Biochemist: What are we starting from?

Structural biologist: A nanobody against a nuclear transport factor 2 family protein from an unclassified Caulobacter. Every structure and binding effect we discuss is computed, not measured.

Biochemist: The target sequence is: MTLCLPEFIHRYFAAEAAGNSAELAATFAPDGAVRDEGRDIRGAAAIAAWIDAAKARYGNTTEPLRTFEAGGRIHVIARVTGNFPGSPIELDHRFTQSRLGITSLEIG

The starting nanobody, numbered sequentially rather than by an antibody scheme, is: QVQLVESGGGLVQAGGSLRLSCAASGFTISGPTLAWYRQAPGKEREWVAAIITGWGKIKYADSVKGRFTISRDNAKNTVYLQMNSLKPEDTAVYYCYVQDTGHYWGQGTQVTVSA

Computed backbone of the complex, before any changes:
Amino acid sequence: MTLCLPEFIHRYFAAEAAGNSAELAATFAPDGAVRDEGRDIRGAAAIAAWIDAAKARYGNTTEPLRTFEAGGRIHVIARVTGNFPGSPIELDHRFTQSRLGITSLEIG
Amino acid sequence: QVQLVESGGGLVQAGGSLRLSCAASGFTISGPTLAWYRQAPGKEREWVAAIITGWGKIKYADSVKGRFTISRDNAKNTVYLQMNSLKPEDTAVYYCYVQDTGHYWGQGTQVTVSA
């Protein structure tokens, strides 16, 4: 079953699945950021490095399961499978976007 | 050199509580993923609880949800497992586990829950 996601968010998960960190970073707007453990990660190179580091640590894959809107954000609940204790786990991917791309992503 | 030393195991009656400690040296516990595993006689080692770095997520095996709590004290560089409402099937050797660039295990501490 394929979820209906906004174009940039759909491309985000497709790029993640393909292991294409440059394309993943390209789904973000120029002012877009990933918020990770209290830090903002901005810019295509930094965002690509962020996903590459996660993949290097855990070898993780992500399967979107369901989506809903709440609190001004688009939520995608995804099953994350990887080399970490208790895998797999469901994580909430919380997005905002503009006409230019993803403006924020926080995963938790 | 990374070292993990578990303590706090022992014999307890069903329904009782124990708190396991895992003292770490050679690294700071605030960075890596932290977990507890257990191994009962004749069974394979199984995951019990984790604090997963990168997503700030705490997760428990279904068999211990609501009874066990994993925590850490960064000042003491120590990971804890609070075990409440213990059952005979919780009897096992419990192992502390740390994952960063490598995979590190403690020596284990025995927990025995009598009926």

How does it sit?

Structural biologist: The binder's Thr33, Ala35, Tyr37, Trp47, Ala50 and Tyr97 surround Pro85, in a target loop. In CDR2, Trp55 lies against the target's Tyr58, Asn60, Val80, Phe84, Leu91 and Ile107. The binder's Lys59 and Gln99 hydrogen-bond to the target's backbone on either side of Pro85.

Biochemist: Would adopting Thr33→Asp, in CDR1, improve our hit?

Structural biologist: Yes, it is a predicted improvement. Aspartate keeps threonine's hydrogen bond to the target's Tyr58 and its contact with Pro85, and adds a salt bridge to Arg57 on the target's helix. That charge pairing probably helps, although nearby backbone bonds also rearrange. This becomes the current lead.

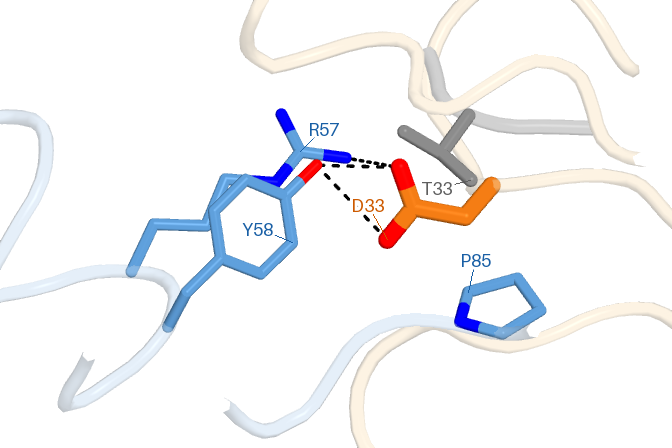
Thr33→Asp beside the target's Arg57, Tyr58 and Pro85, with the old side chain gray, the new one orange and target residues blue. Here and below, any dashes link polar atoms that lie close in one sampled model; some don't hold up in repeat predictions, and the text doesn't count them.

Biochemist: In the model, does Gly31→Lys/Gly54→Ser tighten or loosen the complex?

Structural biologist: Neither, to any meaningful degree. Lys31 makes the same backbone bond to the target's Arg57 that glycine does. Ser54, in CDR2, hydrogen-bonds to Arg57 and Tyr58, but the binder's Gly56 loses its bond to the target's Glu37. Gains and losses may cancel, and the current lead stays.

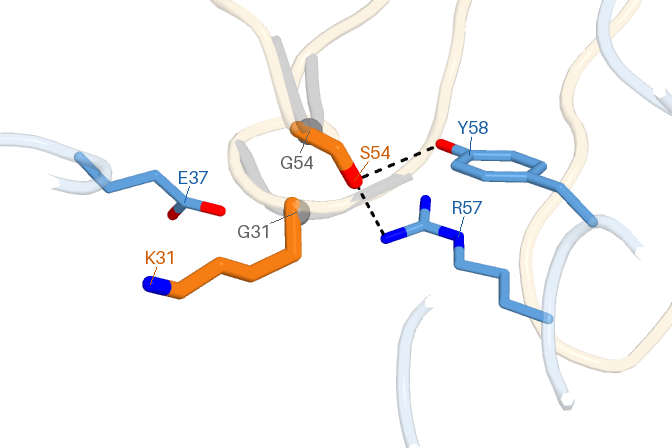
Gly31→Lys/Gly54→Ser near the target's Glu37, Arg57 and Tyr58, with the old binder overlaid on the new pose.

Biochemist: What does Asp33→Ile do to affinity?

Structural biologist: It lowers predicted affinity sharply. Isoleucine touches the target's Tyr58, Phe84 and Pro85, but can form neither the Arg57 salt bridge nor the Tyr58 hydrogen bond, and the binder repositions. Nonpolar contact seems a poor substitute here, so Asp33 stays.

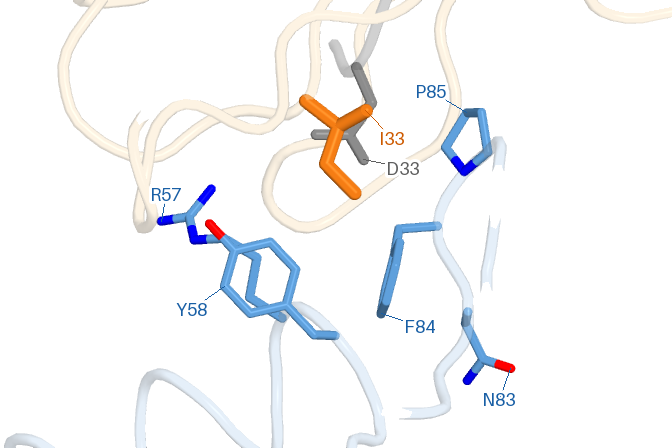
Asp33→Ile with the target's Arg57, Tyr58, Phe84 and Pro85.

Biochemist: Is Thr53→Asp/Gly54→Phe, in CDR2, an improvement?

Structural biologist: Yes, a large one in the predictions. Thr53 only grazes the target's helix, whereas Asp53 forms a salt bridge with its Arg57. Phe54 keeps glycine's backbone bond to the target's Tyr58 and lays a ring against Trp50, Ala53, Ala54 and Tyr58, shielding a largely nonpolar surface. Either change could drive the gain, and both enter the current lead.

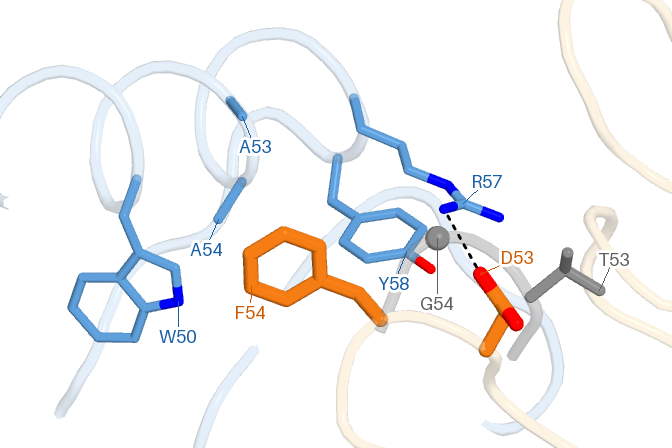
Thr53→Asp/Gly54→Phe with the target's Trp50, Ala53, Ala54, Arg57 and Tyr58.

Biochemist: What is the net effect of Ile52→Thr, next door?

Structural biologist: A net loss in predicted binding. Isoleucine nestles against the target's Tyr58, Phe84 and Ile89, while threonine meets only Pro85. The binder settles differently, and its Phe54 leaves the target's Trp50. A hydroxyl probably suits these hydrophobic surroundings poorly. The current lead stands.

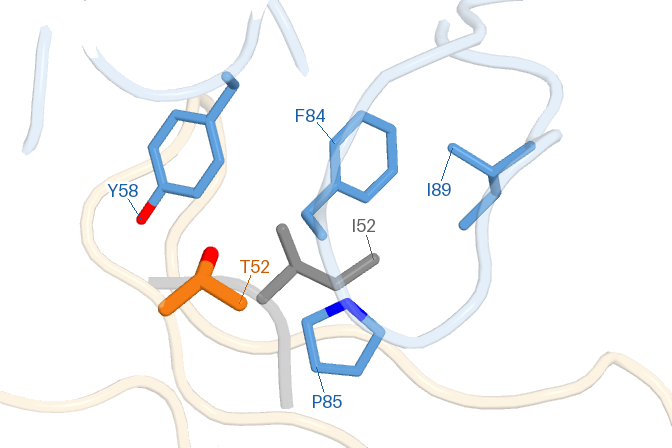
Ile52→Thr among the target's Tyr58, Phe84, Pro85 and Ile89.

Biochemist: After Asp53→Gln/Phe54→Met/Gln99→Asn, does the binder attach better?

Structural biologist: No, it is predicted to attach much less well. Neutral Gln53 gives up the salt bridge to the target's Arg57, and Met54 covers the helix less fully, missing its Ala53. Asn99, in CDR3, preserves the bond to the backbone of the target's Asn83. That points toward the CDR2 changes without isolating them. None is kept.

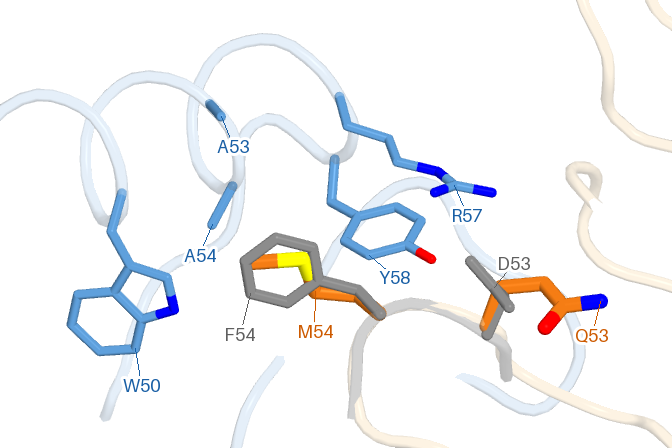
Asp53→Gln and Phe54→Met facing the target's Trp50, Ala53, Ala54, Arg57 and Tyr58.

Biochemist: Would switching to Ala35→Tyr improve our hit?

Structural biologist: No, the model shows a major setback. Both side chains touch the target's Pro85, but with tyrosine there, the binder's Asp33 and Ala50 lose hold of that proline. The ring probably crowds the space Pro85 occupies, so alanine stays.

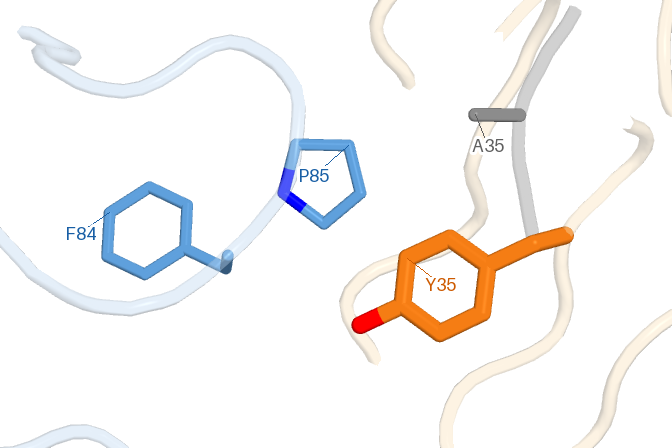
Ala35→Tyr beside the target's Phe84 and Pro85.

Biochemist: Does Ala35→Asn/Tyr97→Trp/Gln99→Trp tighten or loosen the modelled complex?

Structural biologist: It loosens it greatly, and no reliable binding arrangement emerges, so I cannot describe new contacts. In the current lead, which stays, Ala35 and Tyr97 touch the target's Pro85, and Gln99 bonds to its Asn83 backbone. Enlarging all three may leave that loop too little room.

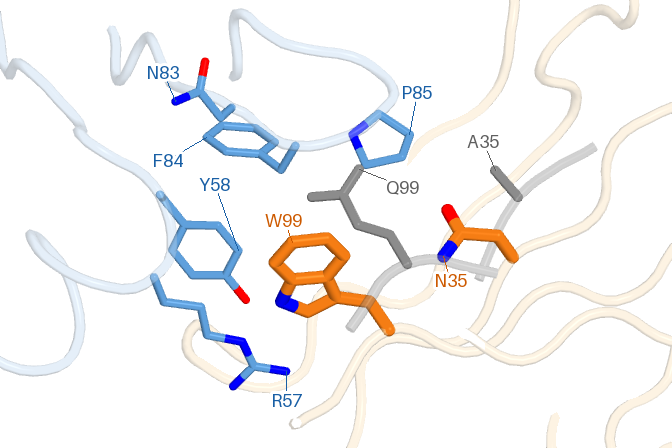
Ala35→Asn and Gln99→Trp with the target's Asn83, Phe84 and Pro85.

Biochemist: What does Gln99→Ile alone do to affinity?

Structural biologist: It lowers the computed affinity. Isoleucine gains contact with the target's Pro85 but lacks an amide to hydrogen-bond with the Asn83 backbone. That bond appears to be worth more than the extra packing, and Gln99 stays.

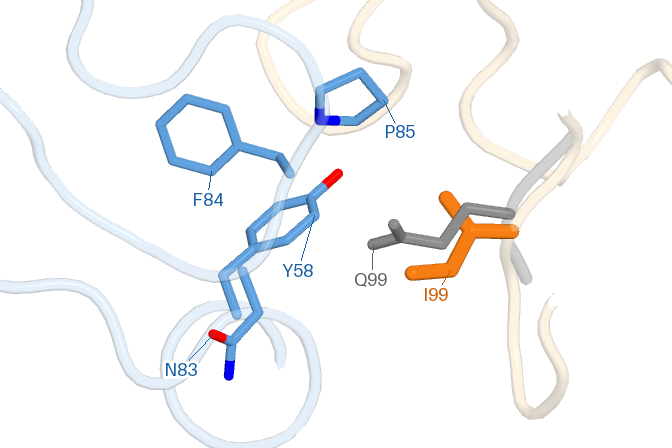
Gln99→Ile near the target's Asn83, Phe84 and Pro85.

Biochemist: Does Phe54→Gln/Tyr97→Trp represent an improvement?

Structural biologist: No, a large predicted regression. Gln54 still touches the target's Tyr58 but loses the backbone bond to it, along with the contacts to Trp50, Ala53 and Ala54. Trp97 meets the target's Pro85 as tyrosine does, though the binder's Asp33 slips off it. Uncovering the helix is a plausible cause, but Trp97 may contribute. Neither is kept.

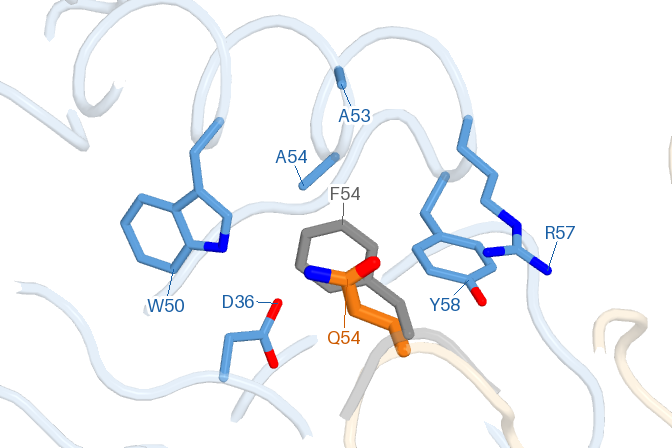
Phe54→Gln facing the target's Trp50, Ala53, Ala54 and Tyr58.

Biochemist: What is the net effect of His103→Glu, in CDR3?

Structural biologist: Essentially none in the model. Neither side chain makes lasting contact with the target, so the new charge presumably has no partner to attract or repel. The current lead is unchanged.

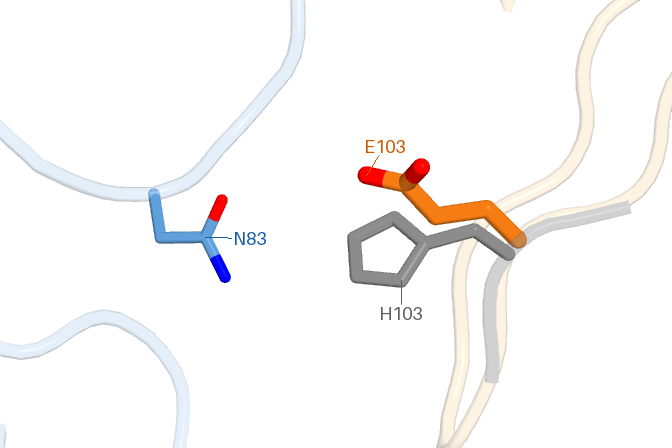
His103→Glu shown with the target's Asn83.

Biochemist: Does the binder attach better after Phe54→Asp/Trp55→Leu?

Structural biologist: No, predicted attachment is far weaker. Asp54 forms a salt bridge with the target's Arg57 but abandons its Trp50, Ala53 and Ala54. Leu55 retains only Tyr58 from the broad target pocket that tryptophan fills, and the binder moves. The added charge pair apparently cannot repay the loss of both aromatics, so they stay.

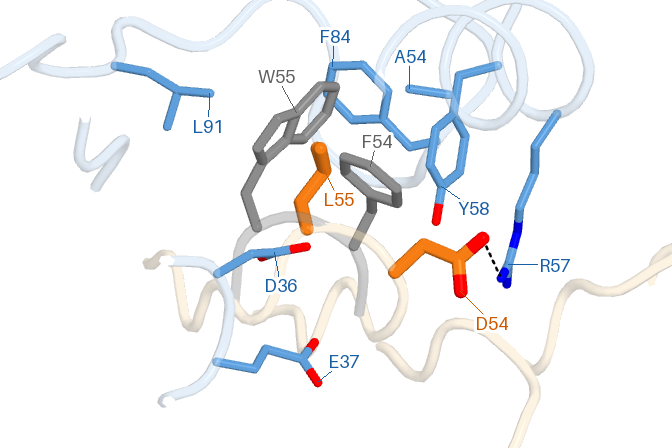
Phe54→Asp/Trp55→Leu with the target's Ala54, Arg57, Tyr58, Phe84 and Leu91.

Biochemist: Would trading the current lead for Asp33→Ala/Phe54→Met/Tyr97→Asp improve our hit?

Structural biologist: No, it is a severe predicted setback, with no trustworthy placement of the binder. The changes remove the carboxylate that engages the target's Arg57 and Tyr58, the ring on its helix and the ring against its Pro85. Any of these could matter, and we keep the current lead.

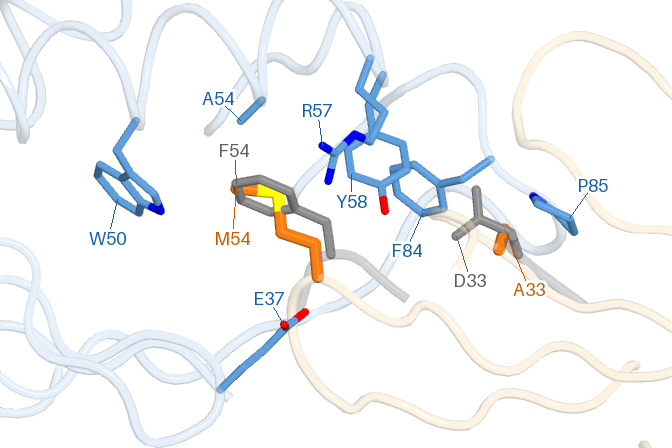
Asp33→Ala and Phe54→Met with the target's Trp50, Arg57, Tyr58 and Pro85.

Biochemist: Does Lys59→Tyr, in CDR2, tighten or loosen the modelled complex?

Structural biologist: It loosens it considerably. Lysine hydrogen-bonds to the backbone at the target's Gly86 and Pro88 while resting against Ile89. Tyrosine touches Ile89 and Leu91 but makes neither bond. Exposed backbone carbonyls suit a flexible side chain with a positive tip, which likely explains the loss. Lys59 stays.

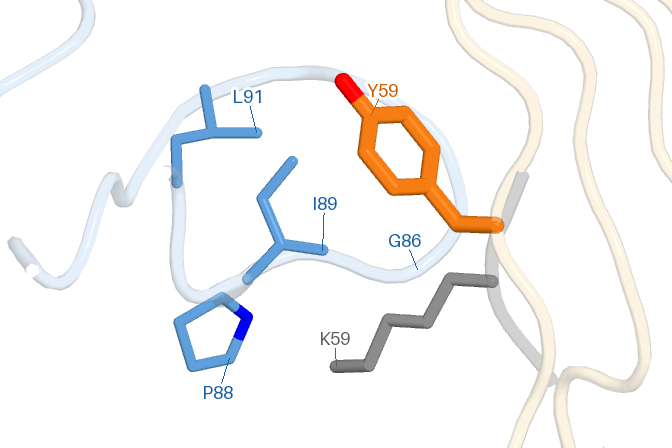
Lys59→Tyr with the target's Gly86, Pro88, Ile89 and Leu91.

Biochemist: What does Pro32→Lys/Ile52→Val/Gly56→Asn do to affinity?

Structural biologist: It raises predicted affinity, though the contacts don't show why. Lys32, like proline, only skims the target's Arg57, and Asn56 just brushes its Glu37, where glycine has no steady contact. Val52 holds the target's Tyr58 and Phe84 but lets go of Ile89. Valine is about threonine's size, which hints that being nonpolar matters more than size at 52. All three changes join the current lead.

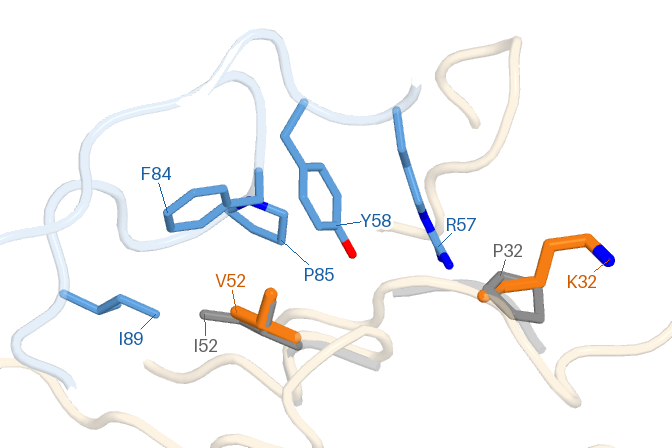
Pro32→Lys and Ile52→Val with the target's Arg57, Tyr58, Phe84 and Ile89.

Biochemist: Is Phe54→Val/Trp55→Ile/Lys59→Leu an improvement?

Structural biologist: No, a steep regression in predicted binding. Val54 still meets the target's helix but no longer its Trp50 or Ala54, and Ile55 hardly engages the tryptophan's pocket. Leu59 touches the target's Phe84 and Ile89 but loses the backbone bonds. Hydrophobicity alone seems insufficient, although the three effects cannot be separated. None is carried forward.

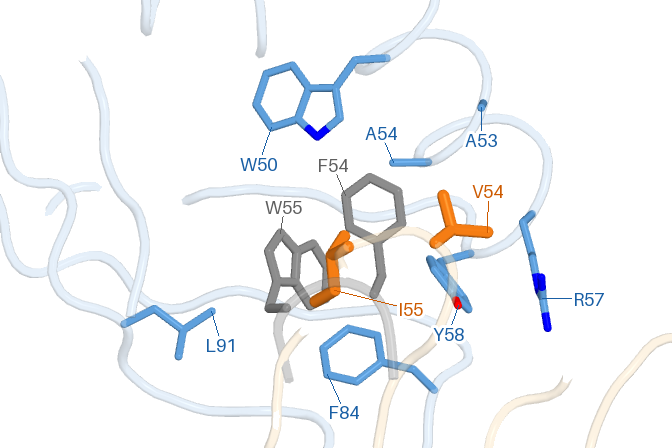
Phe54→Val and Trp55→Ile with the target's Trp50, Ala54, Tyr58, Phe84 and Leu91.

Biochemist: Which design comes out best overall?

Structural biologist: The one carrying Pro32→Lys/Thr33→Asp/Ile52→Val/Thr53→Asp/Gly54→Phe/Gly56→Asn. It is predicted to bind far better than the start, with a confidently modelled interface.

Its sequence is: QVQLVESGGGLVQAGGSLRLSCAASGFTISGKDLAWYRQAPGKEREWVAAIVDFWNKIKYADSVKGRFTISRDNAKNTVYLQMNSLKPEDTAVYYCYVQDTGHYWGQGTQVTVSA

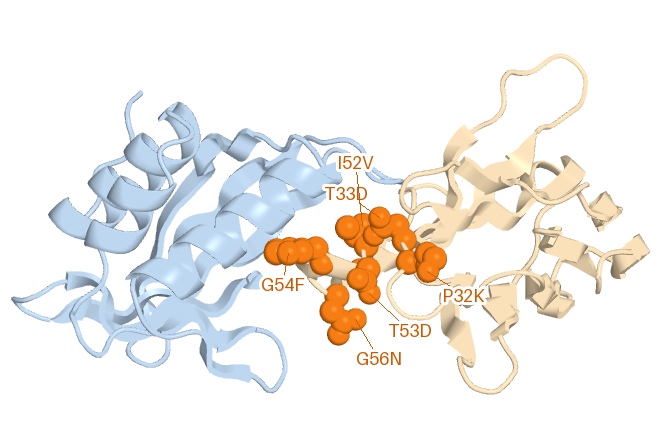
The whole final complex, with the target pale blue, the binder pale orange and side chains that differ from the start as orange spheres.

Biochemist: So what does this target want from a binder?

Structural biologist: The predictions favor aspartates at binder positions 33 and 53, both pairing with the target's Arg57, with Asp33 also bonding to Tyr58. They favor phenylalanine at 54 across the target's helix, tryptophan at 55 in the pocket by its Phe84 and Leu91, and nonpolar isoleucine or valine at 52. The evidence for 53, 54 and 55 comes only from combined changes.

Around the target's Pro85 loop, the preference is for a small residue at binder position 35 and for side chains that hydrogen-bond to backbone, such as Lys59 and Gln99. The models argue against crowding that proline, putting a polar group at 52, shrinking the CDR2 aromatics, or trading salt bridges and backbone hydrogen bonds for extra hydrophobic contact.